A tyrosine sits on a loop between two helices of the target, a DUF2188 domain-containing protein from Enterococcus. Its ring offers a surface to pack against, and its hydroxyl can form hydrogen bonds.

The target's sequence: MPWNMNDFPPAMKNLEDLTRKKAIEIGNALLSEGYPDDRAIPIAISQAKEWYDDADEEEKKAFSHEKNPQKNDSHEQHPHTKKLLNANVLIKYEEDHWIVQSEGAEKASNHFDTKQEAIEKGKEVAQNKESTLIIYKQDGKKEREIKY

The starting design, a 90-residue minibinder: SSKQVNINVANMSKKSRKKFEKKFEKLSKLSIDELKKVVGGVVKFLKKKGFKSELLKMLEDEVEVGFSPKELPDVIAILLLALRSFEKSQ

A model of the two together, with the target as the first chain:
């Protein structure tokens, strides 16, 4: 549910007007990425305060003149790709051990004695990246994928 | 995590973003092997200082599992954000 200067979380009530405007901008971006309100609100406030402290007077003035967030604003995502760690994570058997390797990487610098140990590590990495874990059998055939 | 990285960069002031982009461009000229050495050294340094961050964990994992060429811009961005976060914590 997008916020605006007339309808914003109570937690933003005591912010200066310019800081609140920035917090609403950031908060709405977080909502559009699927963050729930209770996560988006504290992040937005913190980042807006940091922006206010860091921005110079010219940038603050320019931002103050931008149109306030509108209730009807389209969520048209611009074609500018957001940079993400998005390489899949592979679980492979090589030379009597299991490895966890980024898809496309030339080599990995790990090895595990058991498949389950490698899978546990690979899940952690793929979850942090919000990518896919691809698990191969010992014979090299694909076993399954887990999307995060 | 990755969403927070993108939002953090997008919400920098113009001044901070220009400094970030200048450092980003410099690091983008490194080979994968050179970048891996730089990232590995920074991870060791920050861990020795007791710095704890989700960004640092992501960097450590990437060194261990290897850098995909398509991830290089993200690795550089995360490295710079981790260093920025460390500097602000001092």

At the outset, the binder's first helix lies against that tyrosine, Y35, and target I26 and L30, while its fourth helix reaches target K121, V125 and K129. All structures and binding outcomes here are computed predictions, untested by experiment. Each variant alters the working design, the best binder so far, and is compared with it.

## Positions 8 and 25

What happens to predicted binding if we go with N8→L + E25→K? It improves, and both changes are kept. In helix 1, the asparagine only grazes target Q47, whereas leucine rests on target I43, a natural hydrophobic partner. Position 25, in helix 2, has no lasting contact either way. The binder shifts, bringing its Q4 against target Y35 and its N11 into a hydrogen bond with target K22. Neither change can be credited alone.

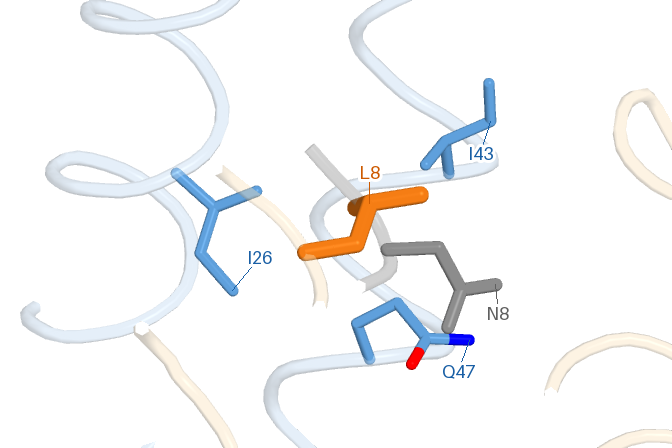
N8→L, with the old side chain gray, the new one orange, and target I26, I43 and Q47 blue. Dashes in these pictures mark polar contacts in a single prediction; the text goes by what most predictions agree on, which may be fewer bonds.

## Alanine at position 3

Does the K3→A variant hold the target more tightly in the model? Seemingly not; its predicted grip loosens, so lysine stays. Both side chains touch target E33 from helix 1, but the binder moves and its L8 leaves target I43. A long, positive side chain may suit the acidic E33 better.

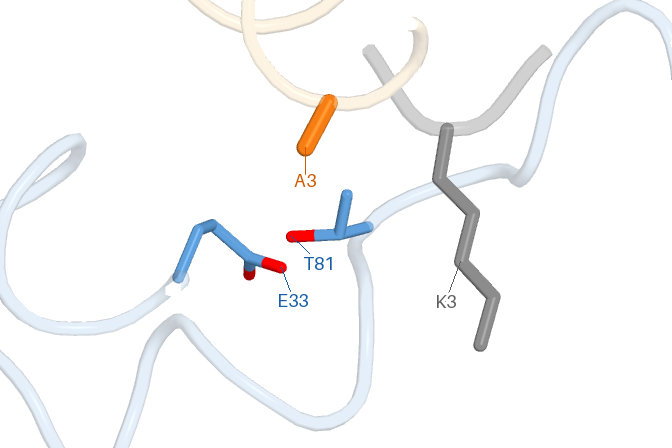
K3→A near target E33 and T81, with the old binder laid onto the new pose.

## Position 11

Relative to the working design, is N11→K predicted to bind more tightly or more loosely? More loosely, and it is dropped. This helix 1 position still touches target I26 and gains a salt bridge to target E25, but now hydrogen-bonds to target K22 through its backbone instead of its side chain. Neutral asparagine may be the better neighbour for that positive residue.

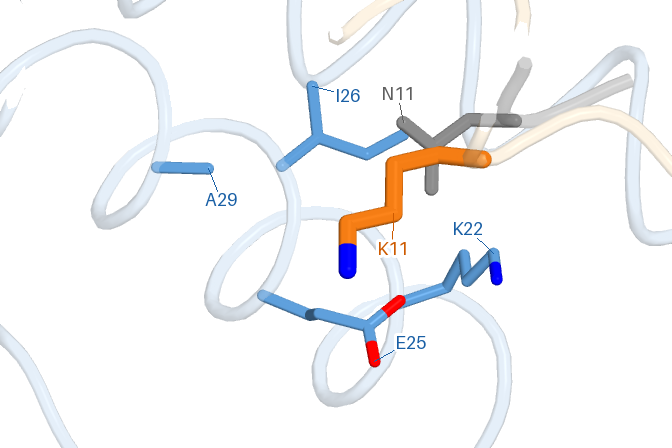
N11→K beside target K22, E25, I26 and A29.

## Phenylalanine at position 3

If you tried K3→F, what would you anticipate for binding? A steep decline is predicted, and lysine again stays. The variant cannot be placed reliably on the target, so its contacts are unknown. As with alanine, removing the positive charge beside target E33 may contribute.

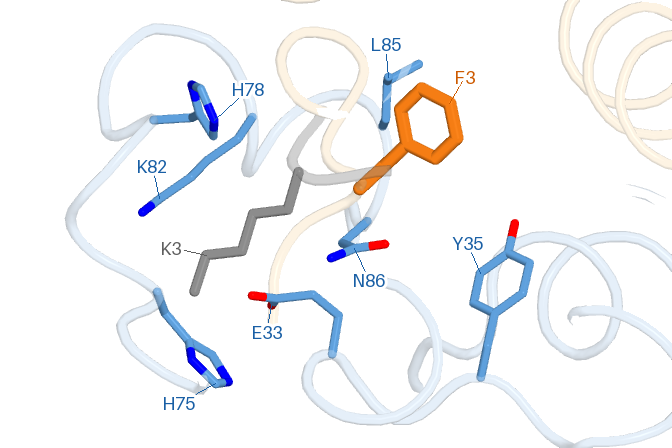
K3→F laid onto the earlier pose, with target residues including E33 and Y35.

## Position 2

What does S2→V do to modelled binding? It gets weaker, and the change is discarded. Neither residue, in the binder's opening loop, holds a contact, so there is no direct explanation. The binder repositions, gaining salt bridges to target K121 and E124 but losing hydrogen bonds to target K22 and E50.

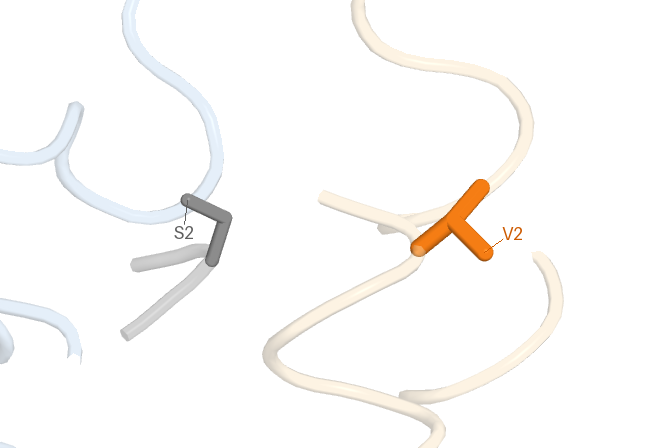
S2→V, with the old binder laid onto the new pose and no target residue close enough to draw.

## Positions 2 and 6

Is S2→M + N6→A expected to grip the target more firmly? Seemingly not; its computed hold weakens, and neither change is kept. Both positions gain contacts they lacked: the loop methionine with target L84 and L85, the helix 1 alanine with target T81. But as the binder shifts, its Q4 leaves target Y35 and its L8 leaves target I43, perhaps the more valuable packing.

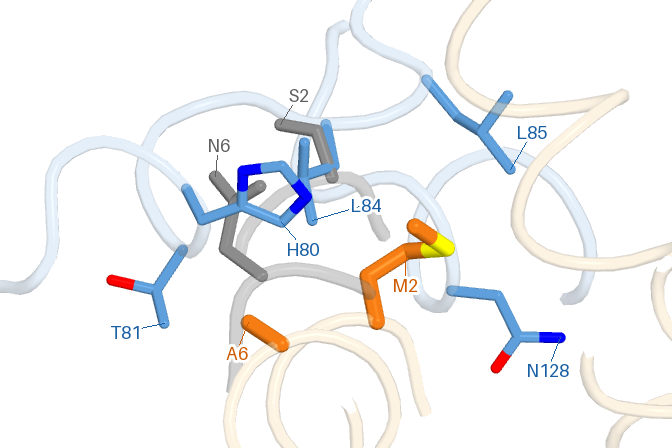
S2→M + N6→A near target T81, L84 and L85, with the old binder laid onto the new pose.

## Position 15

Against the working design, does K15→R make a tighter or a looser binder? Looser, by prediction, so it is set aside. The helix 2 lysine only brushes target D54, while arginine leans on it and hydrogen-bonds to its backbone in a shifted pose. These added contacts do not explain the decline.

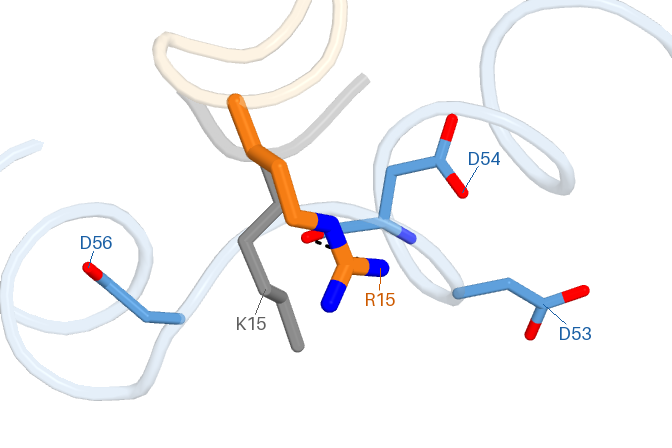
K15→R beside target D53, D54 and D56.

## Positions 1 and 70

What would you expect from trying S1→V + K70→L? A predicted improvement, and both loop changes carry forward. Position 1 has no stable contact before or after. Nor does the lysine at 70, but leucine settles against target S109, K121 and V125, its backbone hydrogen-bonding to S109. In the new pose, binder E54 also hydrogen-bonds to target Y35. Burying leucine plausibly helps, though it is not tested alone.

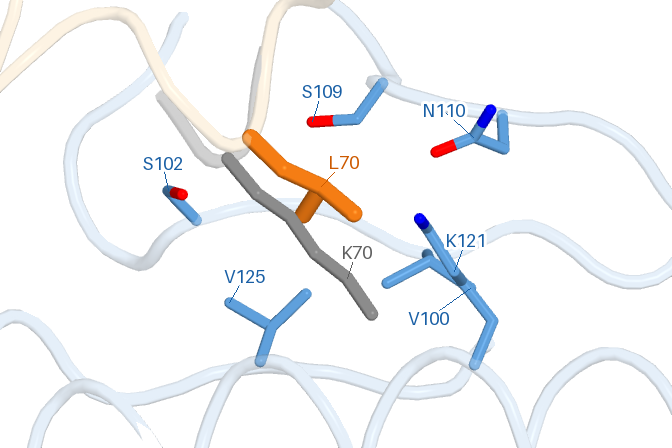
K70→L near target S109, K121 and V125, with the old binder laid onto the new pose.

## Position 5

What happens if we go with V5→M? Predicted binding weakens, so valine remains. Valine touches target L85 from helix 1, whereas methionine finds no steady partner, and binder E54 loses its bond to target Y35 as the pose moves. The compact valine may fit here better than a long, flexible chain.

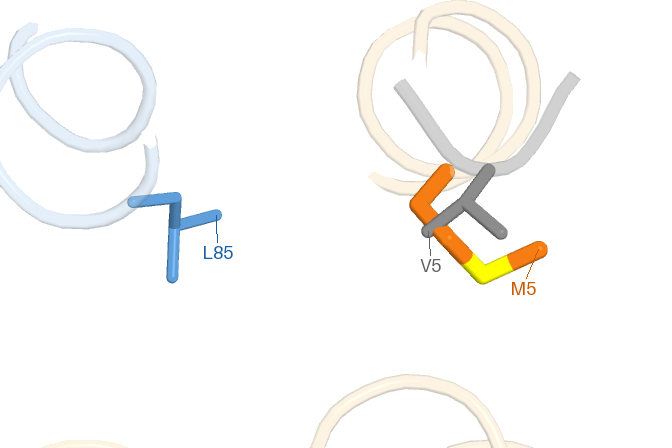
V5→M with target L85.

## Position 88

Does the K88→M variant hold on more tightly in the model? Seemingly not; its predicted grip stays similar, and lysine is retained. Both residues touch target E50 from helix 5. Methionine gives up a salt bridge to target D54 and gains packing against target D53, which may be an even trade.

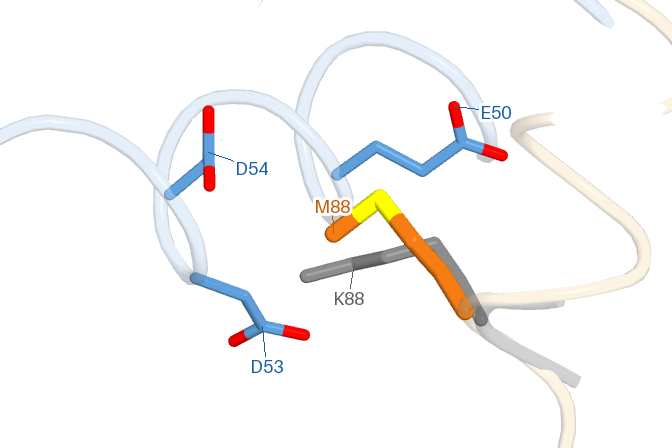
K88→M beside target E50, D53 and D54.

## Position 7

Compared with the working design, is I7→L a tighter or a looser binder? Far looser, the prediction says, and isoleucine stays. From helix 1, isoleucine spans target A29, L30 and E33, but leucine reaches only A29. The pose changes, and binder K3 loses its salt bridge to target E33. The two side chains are isomers, so shape probably matters here beyond hydrophobicity.

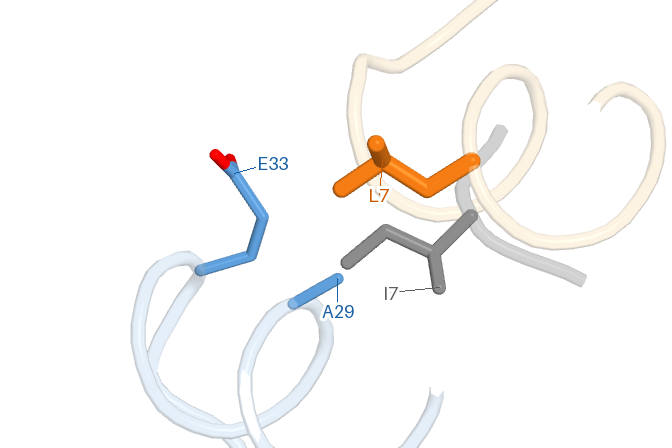
I7→L near target A29 and E33, with the old binder laid onto the new pose.

## Positions 68 and 74

If you tried S68→Q + D74→E, what outcome would you anticipate? Essentially no change in computed binding, and the pair is not adopted. Loop position 68 goes from no stable contact to skimming target E124. In helix 5, position 74 exchanges a salt bridge with target K129 for packing against target L85, and these effects may cancel.

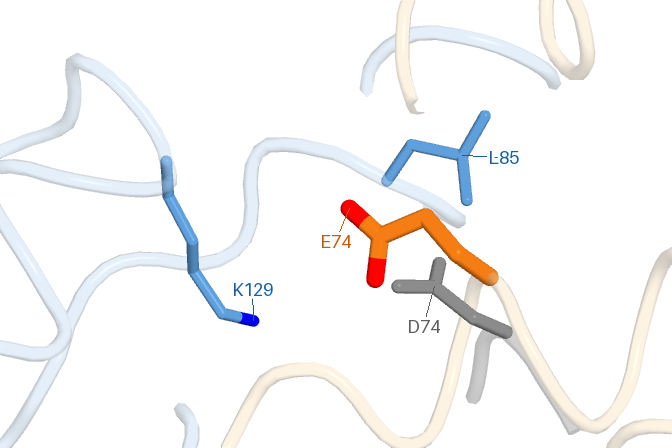
D74→E with target L85 and K129.

## Position 32

How does predicted binding respond to I32→L? It improves, and leucine joins the working design. Neither side chain, in helix 3, keeps contact with the target, so the effect is presumably indirect, perhaps through the binder's own packing. The binder resettles with its V1 against target L85, and its N6 and R17 hydrogen-bonded to target Q77 and H78 respectively.

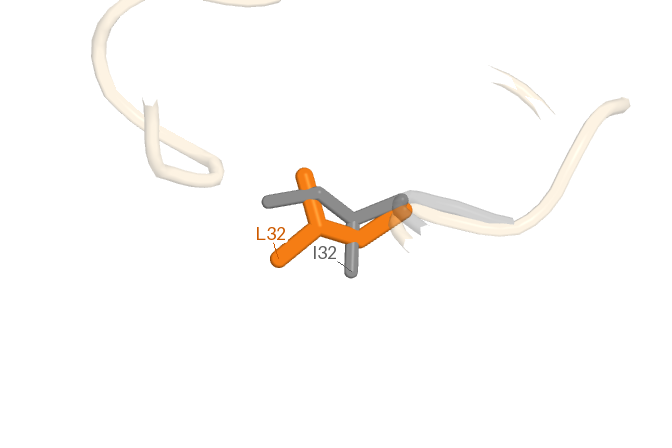
I32→L, with the old binder laid onto the new pose and no target residue close enough to draw.

## Position 6

Is N6→K predicted to tighten the binder's hold? Seemingly not; the modelled grip loosens, so asparagine stays. Lysine, in helix 1, still touches target Q77 but loses the hydrogen bonds to it, bonding instead to target N86 and the backbone of K129. It also meets target L85 while binder V1, V9 and F20 leave that residue, possibly a poor exchange of hydrophobic packing.

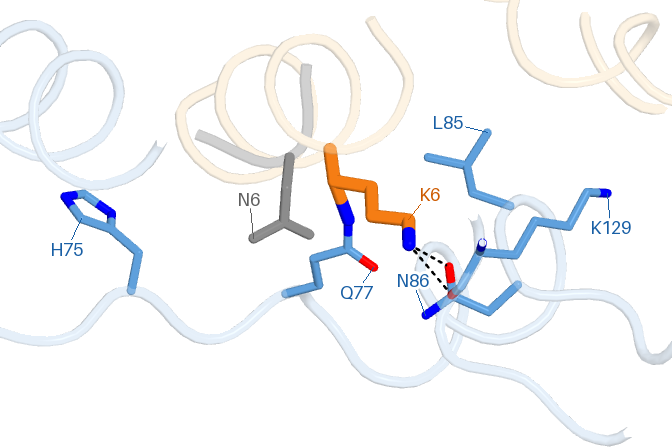
N6→K among target Q77, L85, N86 and K129.

## Position 9

Relative to the working design, is V9→D tighter or looser on the target? It is predicted to be much looser and is dropped. Valine in helix 1 lies against target L85, while the aspartate variant has no dependable placement. A charge beside leucine is probably costly, and aspartate also tends to destabilize helices.

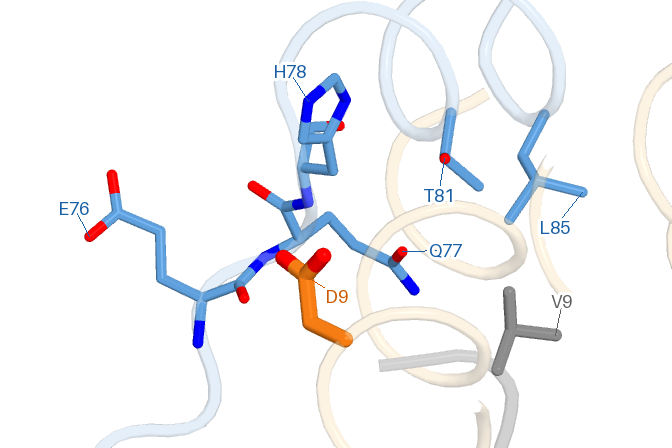
V9→D laid onto the earlier pose, with target residues including E76, Q77 and L85.

## Positions 31 and 54

What would you anticipate from S31→L + E54→Y? A large fall in predicted binding, and neither is kept. Binder S31, in a loop, hardly reaches target K107. Binder E54, in helix 4, lies against target R39, P42 and I43 and forms a salt bridge with R39. Losing that pairing may hurt, but the variant's pose is too uncertain to read, and either change could be responsible.

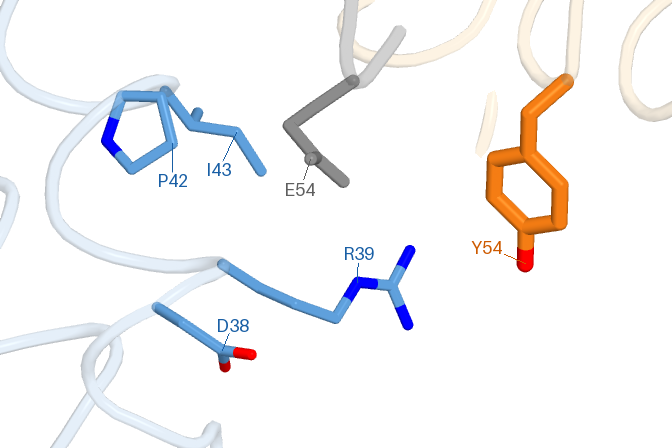
E54→Y laid onto the earlier pose, near target D38, R39, P42 and I43.

## Positions 29 and 70

What happens to modelled binding with K29→W + L70→K? It gets far weaker, and both are discarded. In helix 2, tryptophan loses lysine's salt bridge to target E106 and finds no replacement. At loop position 70, leucine's packing against target E124 and V125 gives way to a glancing contact with target L84 as the binder shifts. Either loss could matter.

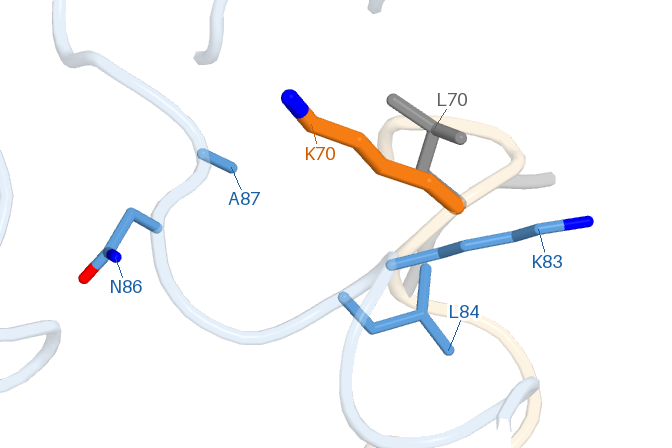
L70→K near target K83, L84, N86 and A87, with the old binder laid onto the new pose.

## Position 4

Does the Q4→M variant hold the target more tightly in the model? Seemingly yes, and the change is kept. Glutamine in helix 1 touches target L30 and Y35. Methionine retains both, adds target R39 and I43, and hydrogen-bonds to Y35 through its backbone. A flexible, nonpolar chain likely suits this largely hydrophobic patch. The binder shifts, gaining contacts with target Q47 and shedding others with target Q77 and L85.

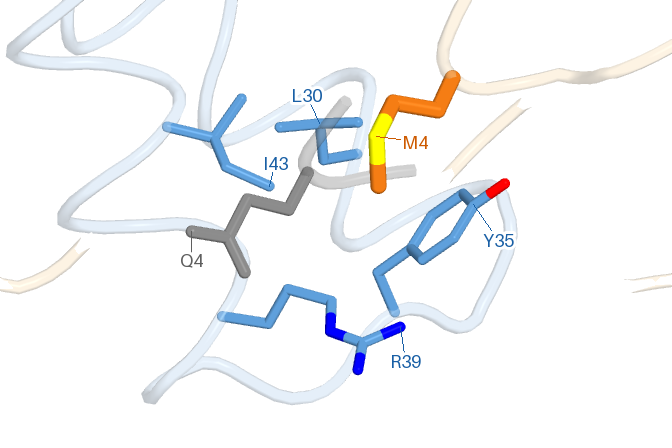
Q4→M among target L30, Y35, R39 and I43, with the old binder laid onto the new pose.

## Positions 16 and 69

Next to the working design, is S16→G + P69→K a tighter or a looser binder? Tighter, as computed, and both are adopted. In helix 2, serine's hydrogen bond to target D54 dwindles to a faint touch from glycine. The loop proline has no regular contact, and lysine only grazes target R39, while binder L70 takes over packing against R39 from binder M4. The contacts do not clearly explain the gain, though both changes allow more backbone freedom.

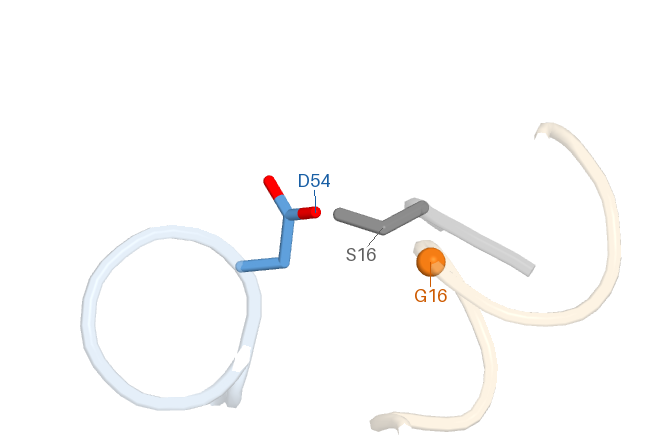
S16→G beside target D54.

## The resulting design

The best design overall carries S1→V + Q4→M + N8→L + S16→G + E25→K + I32→L + P69→K + K70→L. It is predicted to bind far better than the start, and its interface is modelled with confidence.

Its sequence: VSKMVNILVANMSKKGRKKFEKKFKKLSKLSLDELKKVVGGVVKFLKKKGFKSELLKMLEDEVEVGFSKLELPDVIAILLLALRSFEKSQ

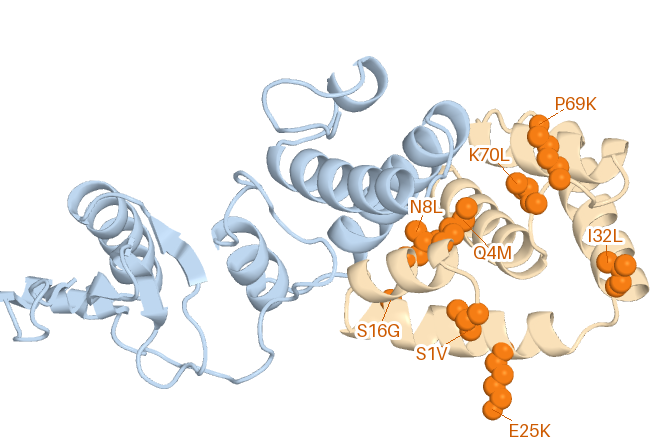
The whole final complex, with the target pale blue, the binder pale orange, and side chains that differ from the start as orange spheres.

## What does this target want from a binder?

The predictions favor hydrophobic cover for target Y35 and its flanking helices. Binder M4 and L8 lie across target L30, Y35 and I43, while binder I7 fits against target A29, L30 and E33. Binder L55, M58, I78 and L81, never varied, extend the packing over target P42, I43, S46 and Q47.

Around that patch, they favor matched polar groups: a positive binder K3 for target E33, and a neutral binder N11 that hydrogen-bonds to target K22. Binder K19, R84 and K88 face the target's acidic E50, D53 and D54, although methionine does about as well at position 88.

The predictions argue against alanine or phenylalanine at binder position 3, leucine at 7, aspartate at 9 and lysine at 11. They also suggest judging the whole pose, since extra contacts elsewhere do not appear to make up for pulling helix 1 away from target K22, Y35 or I43.